Side-chain substitutions in a nanobody against ribosomal protein uL29

The target was uL29, a protein of the large ribosomal subunit, from Planctomycetota. The site lay mostly on helices, where exposed hydrophobic side chains sat among charged ones, many of them basic.

Target sequence: MTSLTELHEMSDEQLDATAKEAAETLFRLRFQSQSERLNTPSEIRKNRRLIARVKTIQTQRERAAQNA

Starting nanobody (VHH) sequence: EVQLVESGGGVVQPGGSLRLSCAASGFTFSKYLMYWYRQAAGIERELIASIQPKGLAFYVDSVKGRFTISRDNSENTMYLQMNSLRAEDTGLYYCARDMYDDDDFDRRLGPSSLYWGQGTLVTVSS

Here is the predicted structure of the unmutated complex.
Amino acid sequence: MTSLTELHEMSDEQLDATAKEAAETLFRLRFQSQSERLNTPSEIRKNRRLIARVKTIQTQRERAAQNA
Amino acid sequence: EVQLVESGGGVVQPGGSLRLSCAASGFTFSKYLMYWYRQAAGIERELIASIQPKGLAFYVDSVKGRFTISRDNSENTMYLQMNSLRAEDTGLYYCARDMYDDDDFDRRLGPSSLYWGQGTLVTVSS
């Protein structure tokens, strides 16, 4: 599991790639749950949380750059 | 509080084009993953596309190459450009918003739930 510490150590490019992978996973999970009626709420929540954490760090970096 | 209002639906001939809009309010639109779903008569709502806050888009195979999802975060609006429309594209089109972690959990709705608009009707007929 990607920790908050690991995320803070990532480059901007690595953060973007992490969010892209989580977004693709979310799309697949929602598509599969419709067609296969699978119950995947923990995986949906995990990927949603990862995207949210990445966005938070990206915003923090943008604000730090503006204030510098 | 959260409101999603779809517009742009109408009647169009096969092969025609339509552009749908989803106006968002009551939340910070630029933070959220957004979806388009559609529902034909007698069928469950089906996912057709998603778009990330920064614009990365995903599509189901049945609409790839014909539909384009986009967003304008400064106008709090998501779009669906539909080209080469077919009779089977007829249905009610919904925009939907994912939950943002911790701040958006609605205990009445399971963790996989989405916030929905009311829908806009698209009819493709000759």

All structures and binding outcomes described here were computed by a predictive model rather than measured. Residues are numbered sequentially along each chain, not by an antibody scheme.

In the starting complex, binder residues L47, S50, F58 and V60 gathered around target F27. Binder Y35 hydrogen-bonded to target R30, and binder D98 formed salt bridges with target R30 and R48. Each variant was compared with the baseline, the best design up to that point.

1. Y to R at position 32 in CDR1, together with L to W at position 56 in CDR2, was predicted to be advantageous. Neither residue at position 32 held a steady target contact. L56 had rested against target K20, whereas the broader tryptophan ring also covered D16 and A19. Binder K54 gained a salt bridge to target D16, while D98 lost its bridge to target R48. The wider packing was a plausible cause, although this variant did not separate the substitutions. Both entered the baseline.

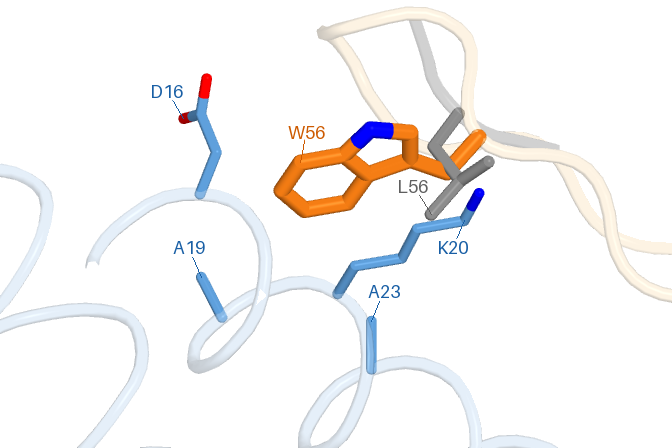
L to W at position 56, with the old side chain in gray, the new one in orange, and target D16, A19, K20 and A23 in blue. In every panel, a dashed line is a polar contact in that particular model; only those that persist from model to model count as bonds in the text.

2. F to A at position 58 in CDR2, with F to Y at position 105 in CDR3, was predicted to be neutral. A58 still touched target E24 and F27 but no longer reached A23, and residue 105 moved from target R45 and R49 to P41 and I44. Binder W56 added contacts with target D16 and I51, so gains may have offset losses. The baseline stayed unchanged.

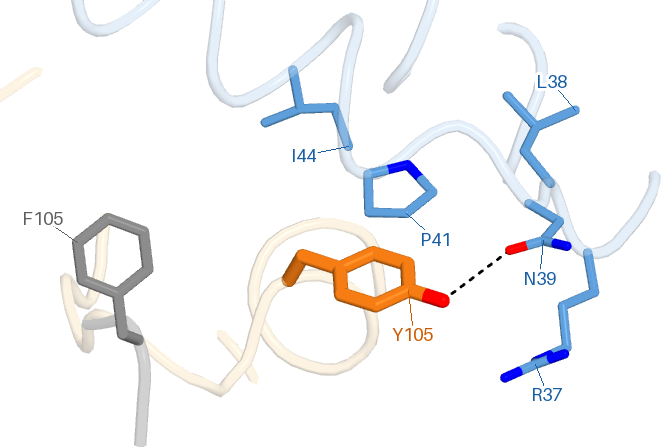
F to Y at position 105 near target P41 and I44, with the old binder laid onto the new pose.

3. W to K at position 56 sharply decreased predicted affinity. Lysine found no steady partner where tryptophan had covered target D16, A19 and K20, and the binder shifted. A flexible, charged chain was probably a poor replacement for a flat ring against this helix.

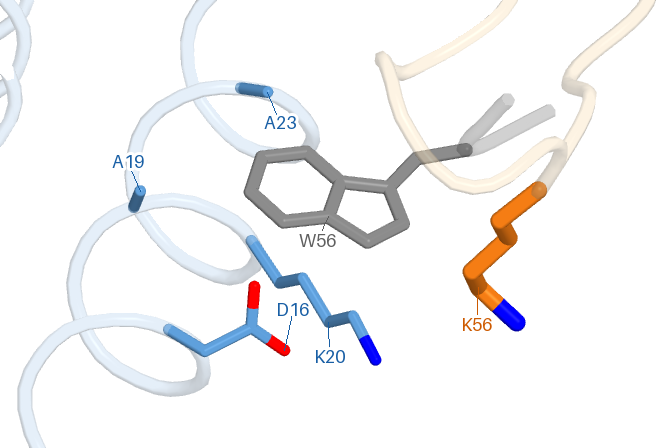
W to K at position 56, beside target D16, A19, K20 and A23.

4. S to K at position 50 in CDR2, with Y to R at position 100 in CDR3, was predicted to be severely damaging. S50 had lain against target F27, and Y100 against target R48. The variant could not be placed reliably, so crowding at F27 and repulsion from R48 remained only possible explanations.

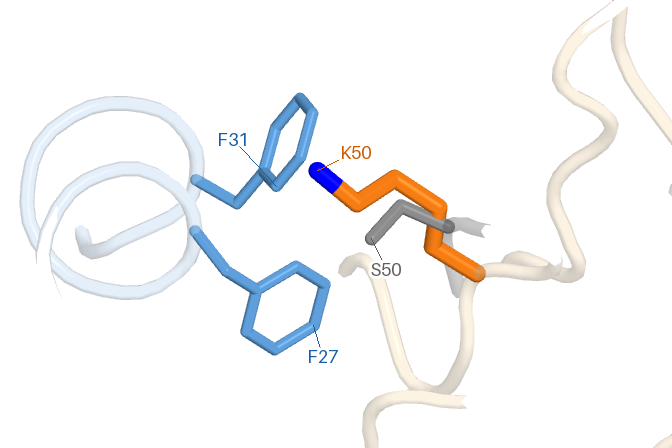
S to K at position 50, beside target F27 and F31.

5. F to P at position 58 was predicted to be deleterious. Proline retained target E24 and F27 and lost A23, as alanine had in variant 2. That loss alone was therefore a doubtful explanation, and proline's constrained backbone may have contributed.

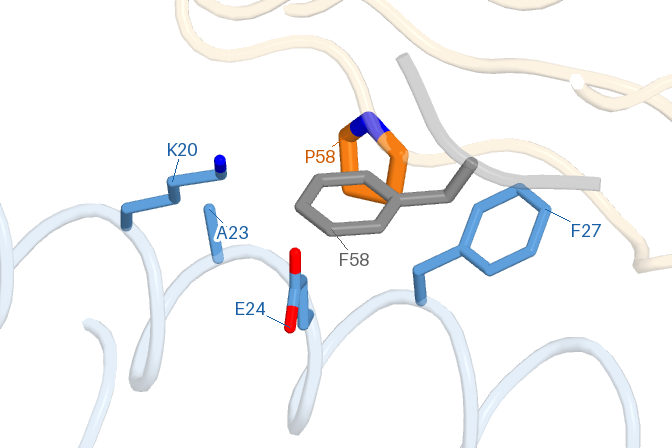
F to P at position 58, beside target K20, A23, E24 and F27.

6. With W to E at position 56, predicted affinity decreased greatly. Glutamate formed a salt bridge with target K20, but packing against D16 and A19 disappeared and the binder moved. Since both charges had fared badly here, this patch appeared to favor broad packing over an ion pair.

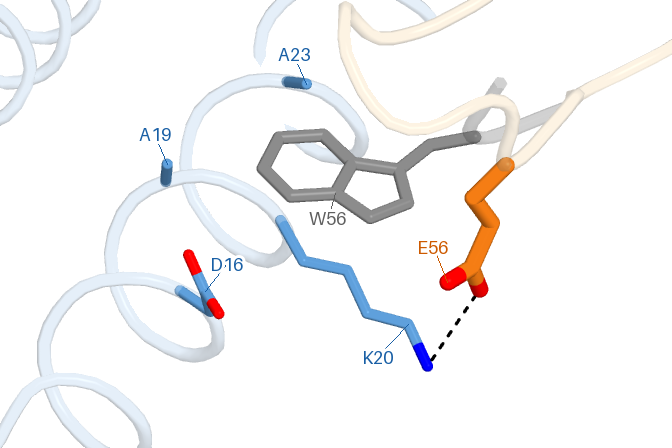
W to E at position 56, beside target D16, A19, K20 and A23.

7. M to E at position 99 and D to P at position 102, both in CDR3, were together predicted to be beneficial. Neither position contacted the target steadily in the baseline or the variant, but binder D98 regained its salt bridge to target R48. An indirect effect on loop shape was possible, though neither substitution could be credited alone. Both were carried forward.

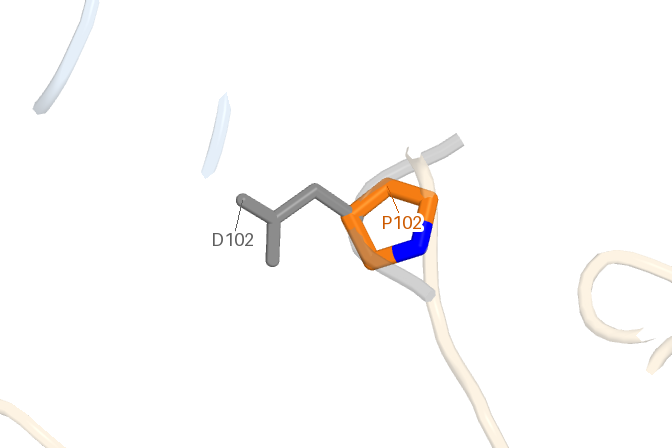
D to P at position 102, with no target residue close enough to draw.

8. Y to L at position 59 in CDR2 increased predicted affinity. Both side chains only grazed target F27, so local contacts did not explain the result. Farther away, binder E99 gained a salt bridge to target R30 as binder L114 lost contact with that arginine, suggesting a small rearrangement of the interface. L59 joined the baseline.

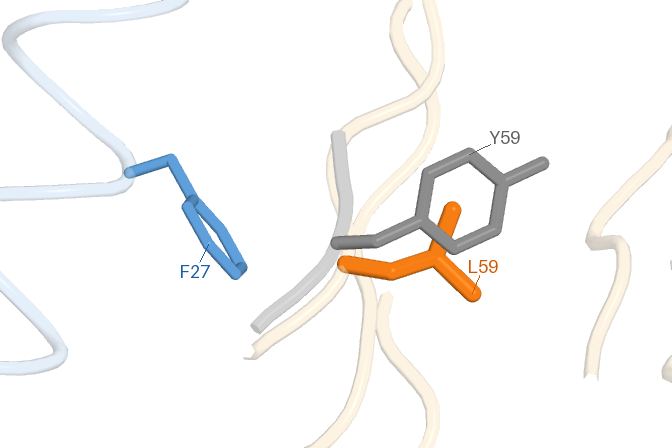
Y to L at position 59, beside target F27.

9. Q to I at position 52 and W to I at position 56, both in CDR2, were predicted to be strongly deleterious as a pair. Q52 had packed against target A23, whereas I52 merely brushed A19 and A23. I56 reached target K20 but not D16 or A19, and binder E99 lost salt bridges to target R30 and R48. Hydrophobicity without the matching shape seemed insufficient, although the share of each substitution was unresolved.

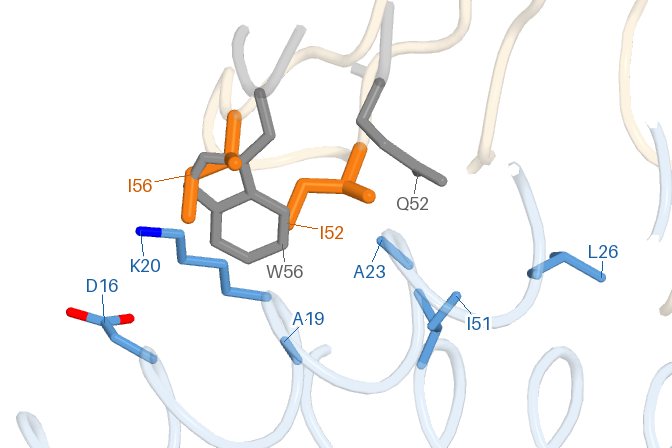
Q to I at position 52 and W to I at position 56, near target D16, A19, K20 and A23.

10. F to Y at position 58, with Y to E at position 100, greatly decreased predicted affinity. Y58 preserved the packing against target A23, E24 and F27 and added a hydrogen bond to the backbone of K20. E100 stayed against target R48 and added a salt bridge to it. These contacts did not account for the decline, though the cost of stripping water from polar groups might have.

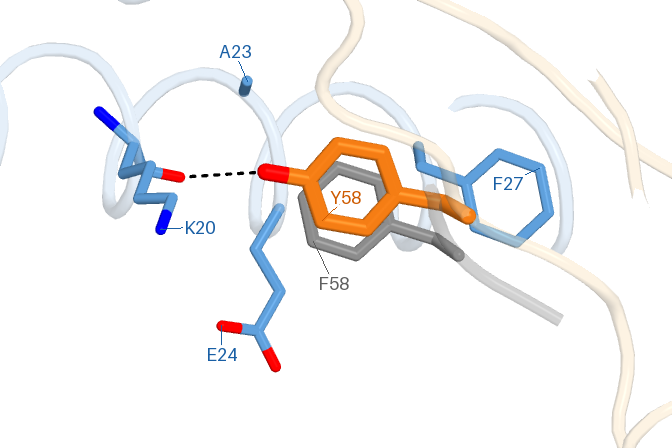
F to Y at position 58, beside target K20, A23, E24 and F27.

11. Y to N at position 100 was predicted to be damaging. Asparagine still touched target R48, but neighboring binder E99 lost its salt bridges to target R30 and R48. The tyrosine ring may have helped hold the arginine and the loop in register.

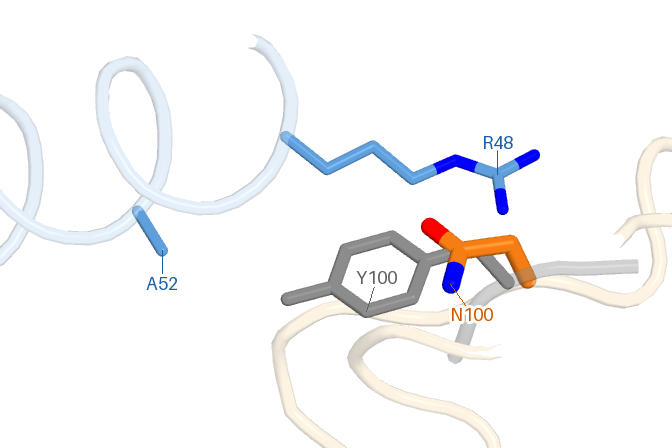
Y to N at position 100, beside target R48 and A52.

12. L to I at position 59 caused a large decrease in predicted affinity. Isoleucine, like leucine, scarcely met target F27, yet the binder shifted and its E99 lost the bridges to target R30 and R48. Unlike leucine and tyrosine, isoleucine branches at the beta carbon, which may have disturbed the local backbone.

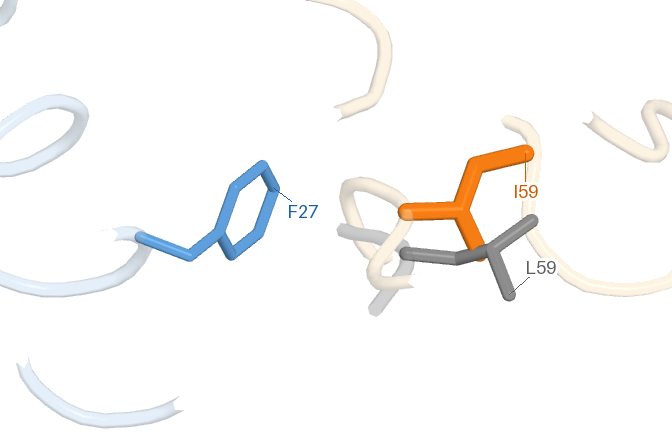
L to I at position 59, beside target F27.

13. S to M at position 50, with E to W at position 99, was predicted to be highly deleterious. The pair replaced a small side chain beside target F27 and removed an acidic partner of target R30 and R48. Either change could have been responsible, and no dependable complex emerged to show new contacts.

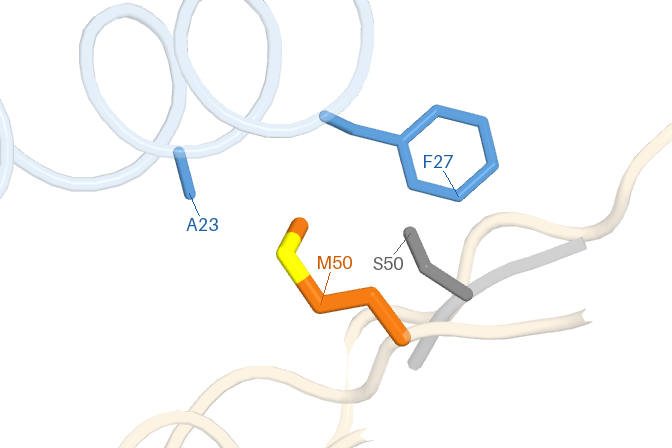
S to M at position 50, beside target A23 and F27.

14. Y to E at position 35 in CDR1 was predicted to be strongly damaging. Tyrosine had both packed against target R30 and hydrogen-bonded to it. Glutamate offered a salt bridge instead, while binder E99 lost its own bridge to R30. The acids may have competed for this arginine, and new contacts from binder Y37 to target R30 and Q34 evidently did not compensate.

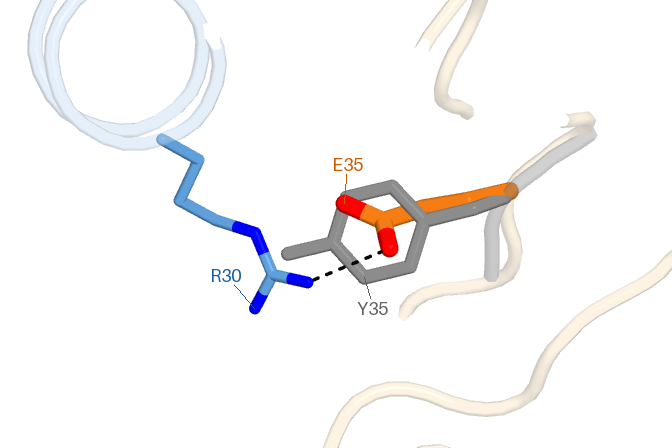
Y to E at position 35, beside target R30.

15. W to L at position 56, with E to M at position 99, sharply decreased predicted affinity. These returns to the starting residues removed the ring covering target D16, A19 and K20 and the charge pairing with target R30 and R48. The binder's placement became too uncertain to interpret, and the two effects could not be separated.

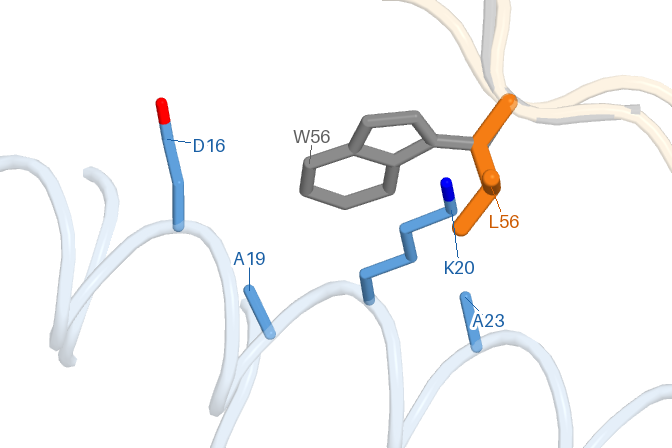
W to L at position 56 near target D16, A19, K20 and A23, with the variant laid onto the earlier design's pose.

16. F to V at position 58 was predicted to be severely deleterious. Valine still contacted target A23, E24 and F27, although binder E99 lost its bridge to target R48. Because the smaller alanine had been tolerated in variant 2, albeit with a second substitution and an earlier baseline, valine's branched shape may have mattered more than its size.

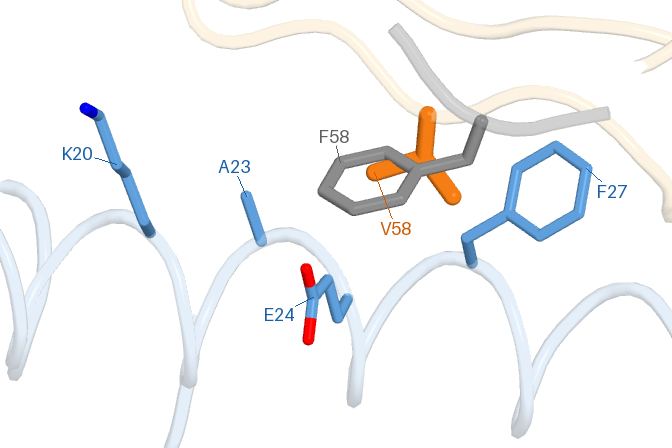
F to V at position 58, beside target K20, A23, E24 and F27.

The best design overall was variant 8, which carried R32, W56, L59, E99 and P102. Its predicted binding was far better than that of the starting design, and its interface was modelled with confidence.

Final sequence: EVQLVESGGGVVQPGGSLRLSCAASGFTFSKRLMYWYRQAAGIERELIASIQPKGWAFLVDSVKGRFTISRDNSENTMYLQMNSLRAEDTGLYYCARDEYDPDDFDRRLGPSSLYWGQGTLVTVSS

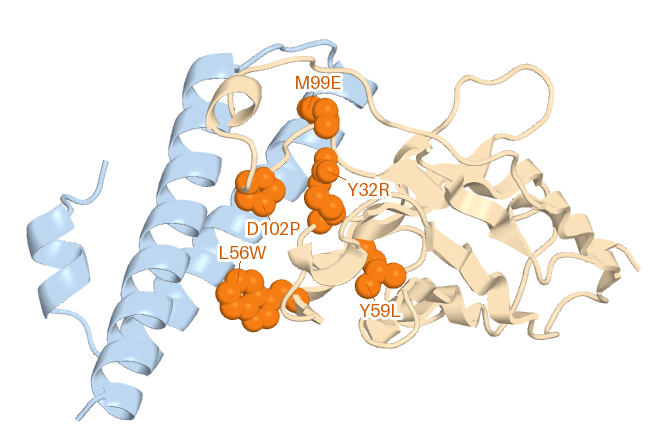
The final complex, with the target in pale blue, the binder in pale orange, and side chains that differ from the start as orange spheres.

Against this target, the predictions favored close packing along a helix combined with acidic partners for its arginines. Binder W56 covered target D16, A19 and K20, binder Q52 met target A23, and binder L47, S50, F58 and V60 surrounded target F27. Binder D98 and E99 paired with target R30 and R48, with the aromatic rings of binder Y35 and Y100 alongside. Further salt bridges joined binder K54 to target D16 and binder E44 to target R37. Leucine was preferred at position 59 despite its marginal contact.

The predictions disfavored charged or smaller residues at position 56, proline or valine at 58, and isoleucine at 59. Bulkier residues at position 50 also fared badly, although they were tested only alongside other substitutions. Every variant that traded an interface aromatic for glutamate was predicted to bind much more weakly, even though a new salt bridge formed.